User: The target is LSm1, a U6 snRNA-associated Sm-like protein from Rhabditida.

Target sequence: MELPDPYLAGAVSLLESLGKKVIVQLRDSRTLIGILSSIDQFGNLVLDETIERIHVDKCYGDIPRGVFLIRGENVVLTGEIDETKKVDLKEVDVTEILNMQQEKIEEKKAEIERRVKILADKGYNISEEKMRYSELLLEDIY

Starting antibody Fv, each chain numbered sequentially: VH: EVKLEESGGGLVQPGGSMKLSCAASGFPFTEYDMDWVRQSPEKGLEWVAEIQSKLFDYAIHYAESVKGRFTVSRDDSKSSVYLQMNSLRAEDTGIYYCSGTSFIYWGQGTLVTVSA VL: QVVLTQSPGIMSASPGEKVTITCSASSSVSFMYWFQQKPGTSPKLWIYSNSKLASGVPARFRGSGSGTSYSLTISRMEAEDAATYYCQQFKGWLPTFGGGTKLEIK

Folding the sequences together gives this model.
Amino acid sequence: MELPDPYLAGAVSLLESLGKKVIVQLRDSRTLIGILSSIDQFGNLVLDETIERIHVDKCYGDIPRGVFLIRGENVVLTGEIDETKKVDLKEVDVTEILNMQQEKIEEKKAEIERRVKILADKGYNISEEKMRYSELLLEDIY
Amino acid sequence: EVKLEESGGGLVQPGGSMKLSCAASGFPFTEYDMDWVRQSPEKGLEWVAEIQSKLFDYAIHYAESVKGRFTVSRDDSKSSVYLQMNSLRAEDTGIYYCSGTSFIYWGQGTLVTVSA
Amino acid sequence: QVVLTQSPGIMSASPGEKVTITCSASSSVSFMYWFQQKPGTSPKLWIYSNSKLASGVPARFRGSGSGTSYSLTISRMEAEDAATYYCQQFKGWLPTFGGGTKLEIK
């Protein structure tokens, strides 16, 4: 998965980013932007004054979150944010982006339920959770 | 539609215990932190506790005024968060709100009265 | 811990009057929330990330500030704006609220 190009300054050394605003993508496809307060020898991060940027279709919204300890095993991508670049996405308010996200989740759940029912009618028994896990590995919801 | 519904409040004597529950729906509960916030006429809004999502190891933080007496927990399979309150004091009296997604969503609150 | 001090604690304003409520932080913060609360209801997110209006908030509201000094401004007071307003911040591990400003209509 890729972040929009205007946000990324490219991969940077995390030690050089201490005290700076960084962007972190997690393995569940969430995007966090915050001040890198610490990094340990295992790659665990502490972000301060963090926002979560949620992307749905061509829209995004930023949710202030606070302080997070992020285990290195959950980090997919890091970089410094270039705040001077403009994004080609429409910013919407926190309530709107969360509603849009929930609608996409509900649409996905309905599709998974339909697929499980179709396969059950054909004699296969595939759990909704296993189908959902498979789709998270193949598709980003953000 | 997001719904947060608190329950479990009522009258309790000083030194007593009480457990509050909050049932959530309409948003991806398992992915977001949940908070308890209380309100009294004397102190206004006062943050009480936070429990983060599974991705962040369910990290828990408490206000100093309740640390050691209150325990927050969550059950993702039931989309619920709980607040176990022990050794209650008169100053714990107030309306207790369940709040989600960095204080964007709020329940209606449940009243806790600590009085002899 | 970041202490938020709101001023004034209580104020009155006539319809059409400009209203300014301030929130002073004991140390620098990057994000300030504002909540509106009317009697008998739970708080509502009103302004977030310093200056962004939550959905449904009238355009007469404005959030501004940075560092240790933040404000909520109503360009023209209306009767429906009478409420208590709270500021709130996220710096460090502990979110904190201001003491509130009760805004009354004259």

Expert: The structures and the direction of every binding change are computed predictions, with no measurement to confirm them.

User: What do VH L55I and VL Y48G do?

Expert: Together they are predicted to be helpful, and this design becomes the running best. In CDR-H2, Ile55 still packs against target Leu26, adds Asp28, and meets Asn74 through a backbone hydrogen bond. VL Gly48, in the framework, gives up the tyrosine's contacts with target Asp93 and Val94, while VL Asn50 gains a hydrogen bond to target Glu91. Either edit could be responsible.

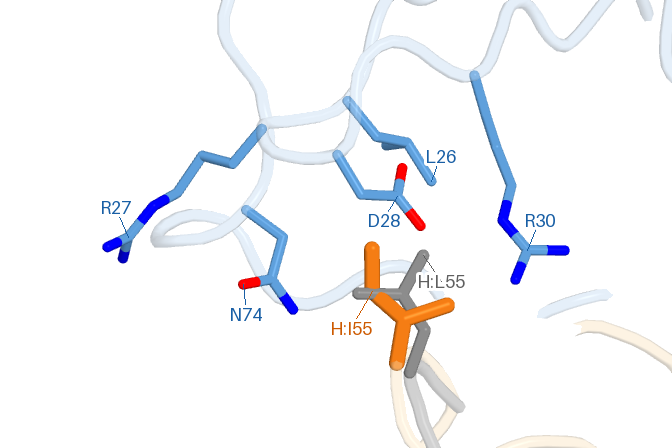
VH L55I beside target Leu26, Asp28 and Asn74, with the old side chain gray, the new one orange and target residues blue. Here and below, any dashes link polar atoms that lie close in one sampled model; only those that persist from model to model count as bonds in the text.

User: What about VH Q52F with VL K52E?

Expert: This pair is predicted to be very harmful. The complex cannot be modelled with confidence, so the new contacts are unknown. VH Gln52 lies against target Phe68 in the running best, and VL Lys52 against target Glu91 and Asp93, where a glutamate would plausibly be repelled.

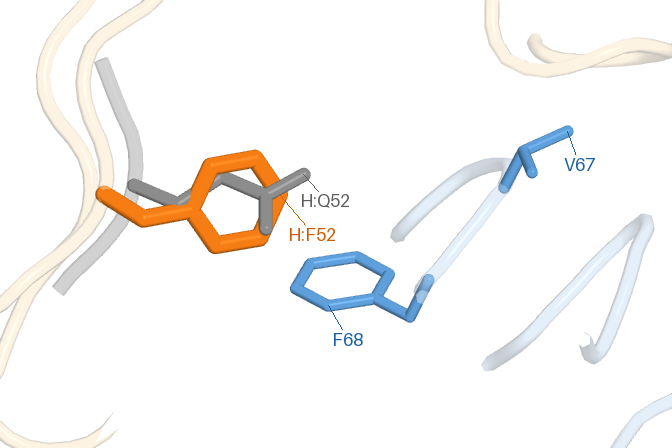
VH Q52F, laid onto the running best's pose, near target Val67 and Phe68.

User: And VH P28I with VH F56W?

Expert: The design is predicted to be harmful. Ile28 touches target Ile105 as proline does, and Trp56 covers the same target Leu26, Leu32 and Phe68 as phenylalanine. VH Glu31 loses its backbone bond to target Arg30, and VH Ile55 leaves target Leu26, so the added bulk may displace neighbors.

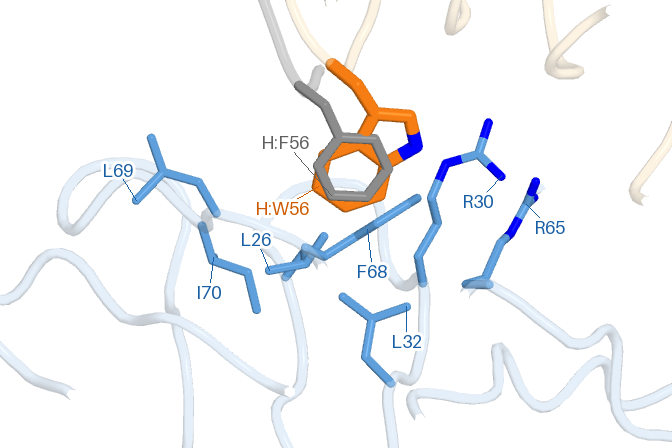
VH F56W among target Leu26, Leu32 and Phe68.

User: How do VH Y32F and VL S30N fare?

Expert: They are predicted to be severely harmful, and no reliable pose emerges. Both remove a hydroxyl from a hydrogen-bonding residue: VH Tyr32 bonds to target Gln101, and VL Ser30 to target Glu49. Losing those bonds could matter, but their shares cannot be separated.

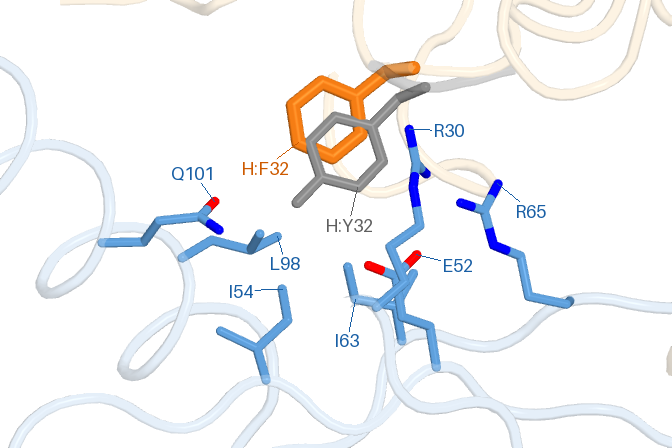
VH Y32F, laid onto the running best's pose, near target Ile63 and Gln101.

User: What happens with VH E31M and VH Y32K?

Expert: These CDR-H1 edits are predicted to be helpful, and both carry into the new running best. Glu31 forms a salt bridge with target Arg30 but sits close to the like charge of Asp28. Neutral Met31 packs against both and Tyr142, keeping the backbone bond to Arg30. Lys32 trades target Ile63 and Gln101 for a hydrogen bond to Tyr142, and VH Ser53 gains one to target Arg30. Relieving repulsion and engaging Tyr142 may together outweigh the lost salt bridge.

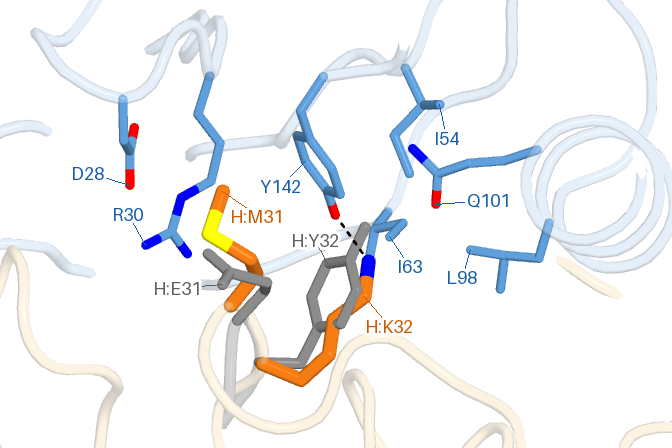
VH E31M and Y32K near target Asp28, Arg30 and Tyr142.

User: What do VH G26E and VH I55V do?

Expert: The pair is predicted to be strongly harmful. Val55 keeps all of isoleucine's partners. Gly26 only grazes target Gln102, whereas Glu26 makes a backbone bond to it but brings its charge near target Glu106. Repulsion or lost glycine flexibility seems likelier to blame, though the smaller valine may contribute.

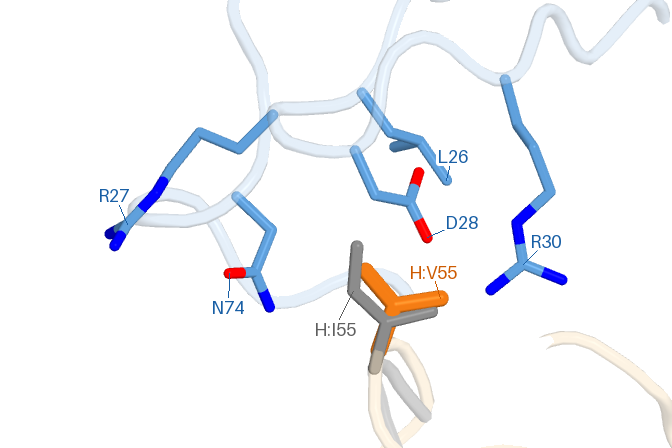
VH I55V beside target Leu26, Asp28 and Asn74.

User: How about VH K32F with VL S30F?

Expert: That is predicted to be harmful. VH Phe32 packs against target Ile63 and Arg65 but drops the bond to Tyr142. VL Phe30 still touches target Glu49 without hydrogen bonding to it. The rings apparently do not make up for the polar contacts.

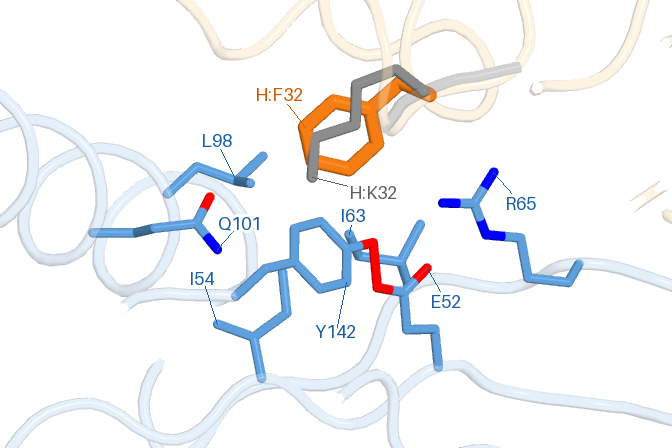
VH K32F near target Ile63, Arg65 and Tyr142.

User: And VH I55Y with VH Y105M?

Expert: These are predicted to be very harmful. Tyr55 abandons target Leu26, Asp28 and Asn74 for Arg30, which loses its contacts with VH Met31 and Ser53. The ring may be too large for isoleucine's place. In CDR-H3, Met105 loses only a faint contact with target Leu98.

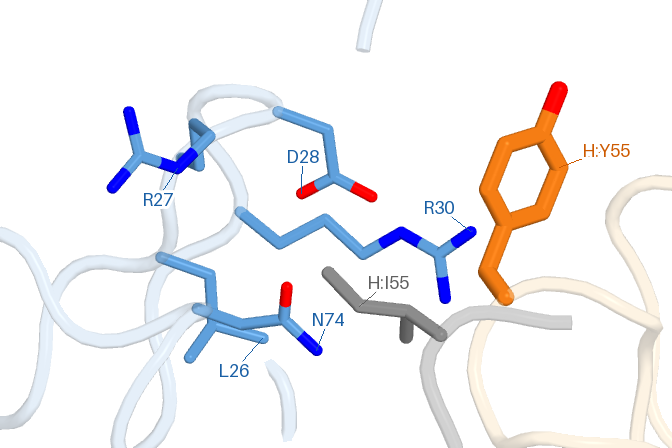
VH I55Y near target Leu26, Arg30 and Asn74.

User: What comes of VH Q52L and VL A54Y?

Expert: They are predicted to be highly harmful. VH Leu52 loses glutamine's contact with target Phe68. VL Tyr54 reaches target Val94, where alanine merely brushes Asp93 and Thr95. Meanwhile VL Phe31 leaves target Thr50 and Pro64, and VL Asn50 loses target Glu91, suggesting that VL shifts.

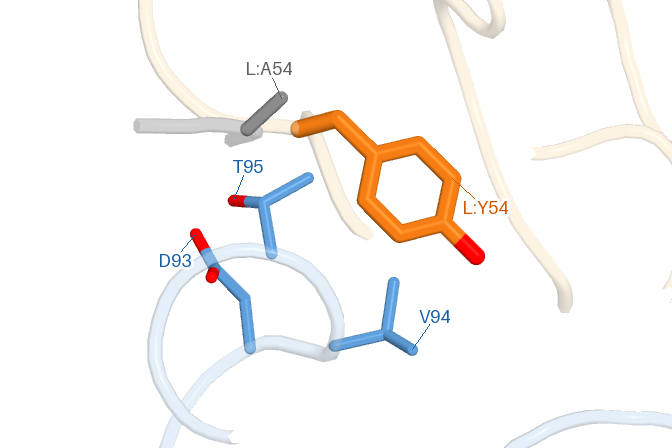
VL A54Y beside target Asp93, Val94 and Thr95.

User: What about VH K32T with VH S102Y?

Expert: This design is predicted to be harmful. Thr32, probably too short, loses target Tyr142. In CDR-H3, Tyr102 packs against target Pro64 and Arg65, moving serine's hydrogen bond from the Pro64 backbone to that of Arg65. Any benefit from that packing is not enough.

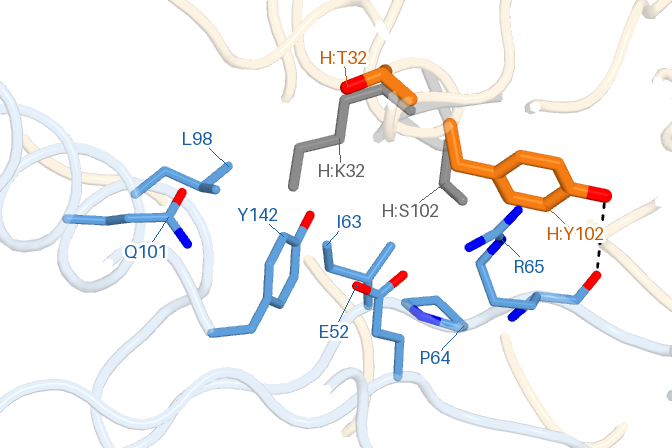
VH K32T and S102Y near target Pro64, Arg65 and Tyr142.

User: How do VH Q52F and VH D57Q fare?

Expert: The combination is predicted to be harmful. Phe52 keeps contact with target Phe68, but neutral Gln57 only rests against target Arg71, where aspartate forms a salt bridge. VL Phe31 also loses target Thr50 and Pro64. The missing charge pair is a plausible cause, although every design replacing VH Gln52 so far also falls behind.

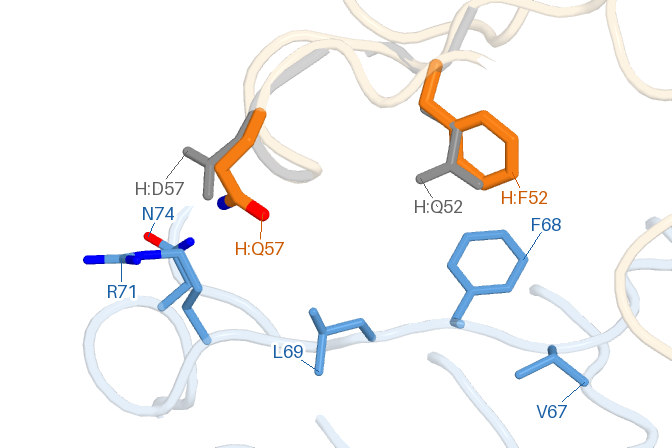
VH Q52F and D57Q near target Phe68 and Arg71.

User: And VL S49H with VL F90M?

Expert: These are predicted to be harmless, with no real gain, so the running best stays. His49 packs against target Asp62 and Pro64, which serine hardly reaches. In CDR-L3, Met90 takes over phenylalanine's contact with target Pro64, suggesting that a nonaromatic hydrophobic side chain can serve.

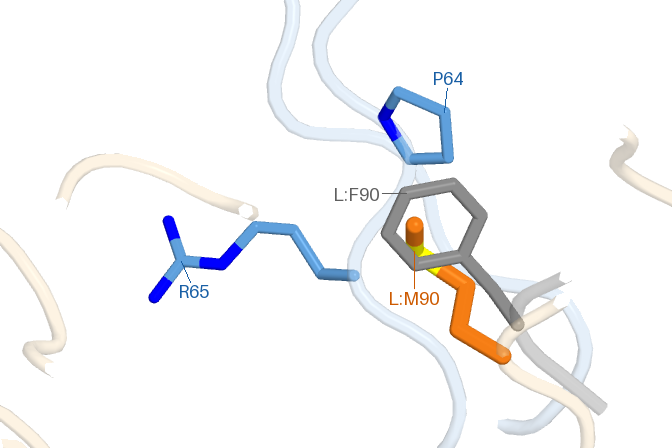
VL F90M beside target Pro64 and Arg65.

User: What do VH P28I and VL F90G do?

Expert: Together they are predicted to be harmful. VH Ile28 adds target Leu138 to its contact with Ile105, but VL Gly90 loses target Pro64 and just skims Gly66. Leaving a gap beside Pro64 may be costly, though P28I appears in both this setback and an earlier one.

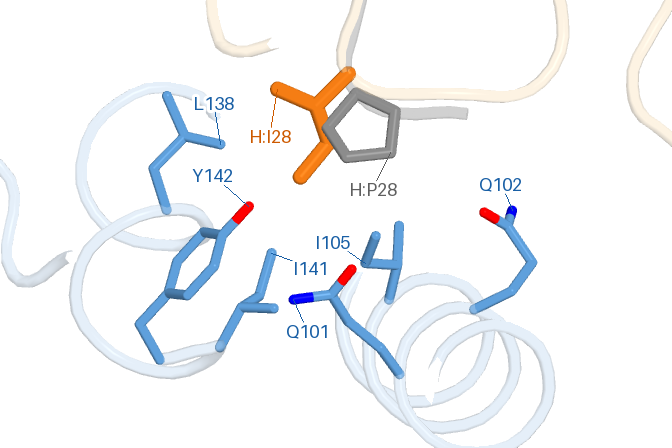
VH P28I near target Ile105 and Leu138.

User: How about VL Y33S with VL S55F?

Expert: The pair is predicted to be harmless, leaving the running best in place. Ser33 loses tyrosine's contact with target Pro64. Phe55 keeps the backbone bond to target Thr95 but loses serine's side-chain bond. The contacts do not explain why these losses are tolerated.

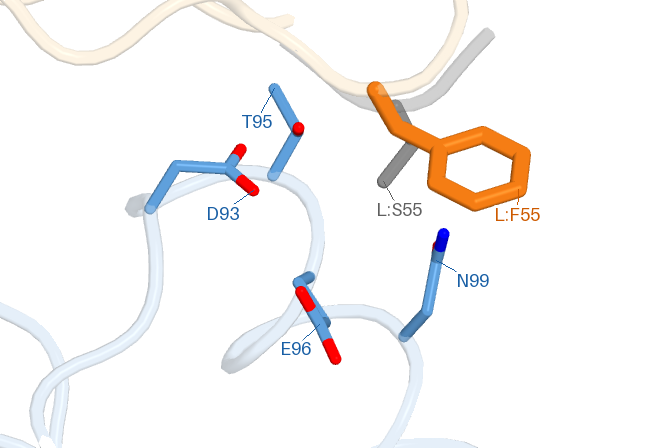
VL S55F near target Asp93 and Thr95.

User: What happens with VH M31Y and VH I55Y?

Expert: They are predicted to be harmful. Tyr31 keeps target Arg30 and Tyr142, exchanging Asp28 for Leu138. Tyr55 again leaves target Leu26, Asp28 and Asn74 for Arg30, and VH Ser53 again loses its bond. The repetition points toward a poor fit for Tyr55, without clearing Tyr31.

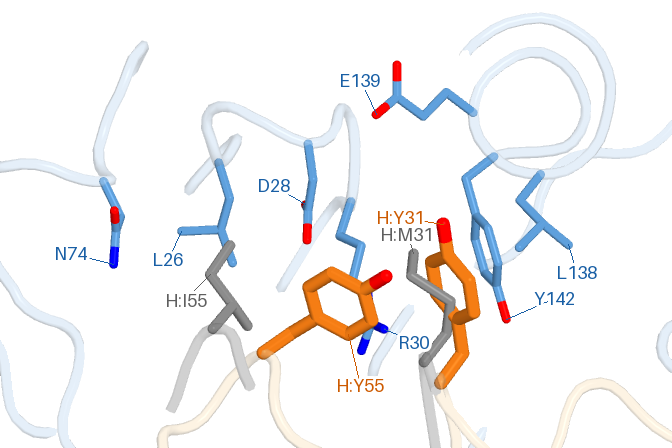
VH M31Y and I55Y near target Asp28, Arg30 and Tyr142.

User: And VH I55L with VL S49T?

Expert: This is predicted to be harmless, about level with the running best. VH Leu55 reproduces isoleucine's contacts, and VL Thr49 packs against target Pro64. Leucine and isoleucine look interchangeable here, which hints that VL Y48G matters to the first gain, though it is never tested alone.

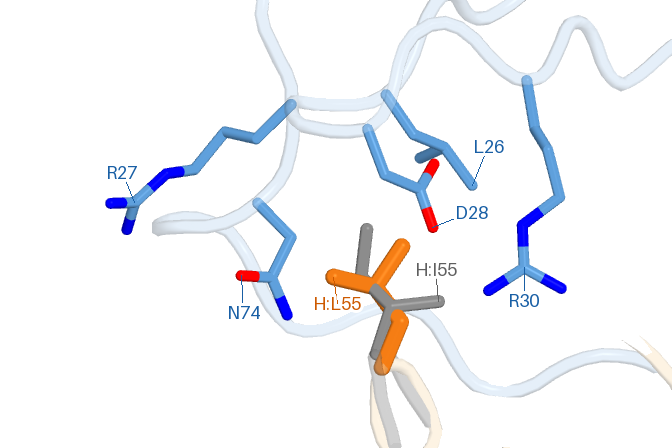
VH I55L beside target Leu26, Asp28 and Asn74.

User: Which design is best overall?

Expert: The one carrying VH E31M, Y32K and L55I with VL Y48G. It is predicted to bind far better than the start, with a confidently modelled interface.

Its sequence: VH: EVKLEESGGGLVQPGGSMKLSCAASGFPFTMKDMDWVRQSPEKGLEWVAEIQSKIFDYAIHYAESVKGRFTVSRDDSKSSVYLQMNSLRAEDTGIYYCSGTSFIYWGQGTLVTVSA VL: QVVLTQSPGIMSASPGEKVTITCSASSSVSFMYWFQQKPGTSPKLWIGSNSKLASGVPARFRGSGSGTSYSLTISRMEAEDAATYYCQQFKGWLPTFGGGTKLEIK

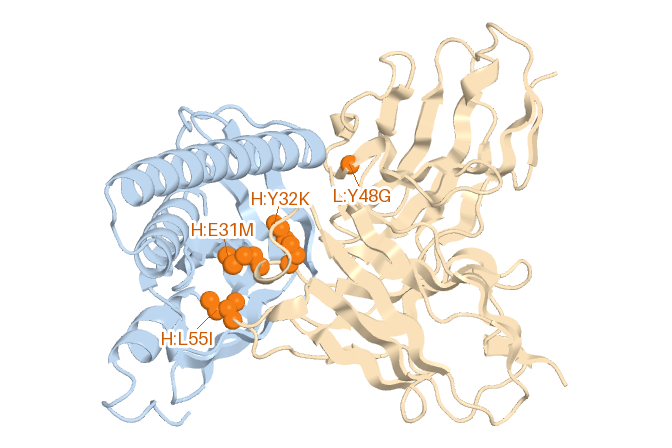
The final complex, with the target pale blue, the binder pale orange and side chains that differ from the start as orange spheres.

User: What does this target want from a binder?

Expert: All edits come in pairs, so individual preferences are inferences. In CDR-H1, the predictions favor neutral, flexible VH Met31 across target Asp28, Arg30 and Tyr142, and long, polar VH Lys32 reaching Tyr142. In CDR-H2 they favor isoleucine or leucine at VH 55, with VH Phe56 and Gln52, over the target's Leu26, Leu32 and Phe68 patch. Acidic VH Asp33 and Asp57 pair with target Arg65 and Arg71.

Around target Pro64, the favored design uses small VH Ser102, aromatic VL Phe31 and hydrophobic phenylalanine at VL 90, where methionine also seems acceptable. VL Ser30 hydrogen bonds to target Glu49, and VL Lys52 faces acidic target Glu91 and Asp93. VL 33, 49 and 55 appear more tolerant.

The predictions argue against acids near the target's own acidic residues, larger rings at VH 55 or 56, hydrophobic replacements for VH Gln52, and trading hydrogen bonds or salt bridges for bulk alone.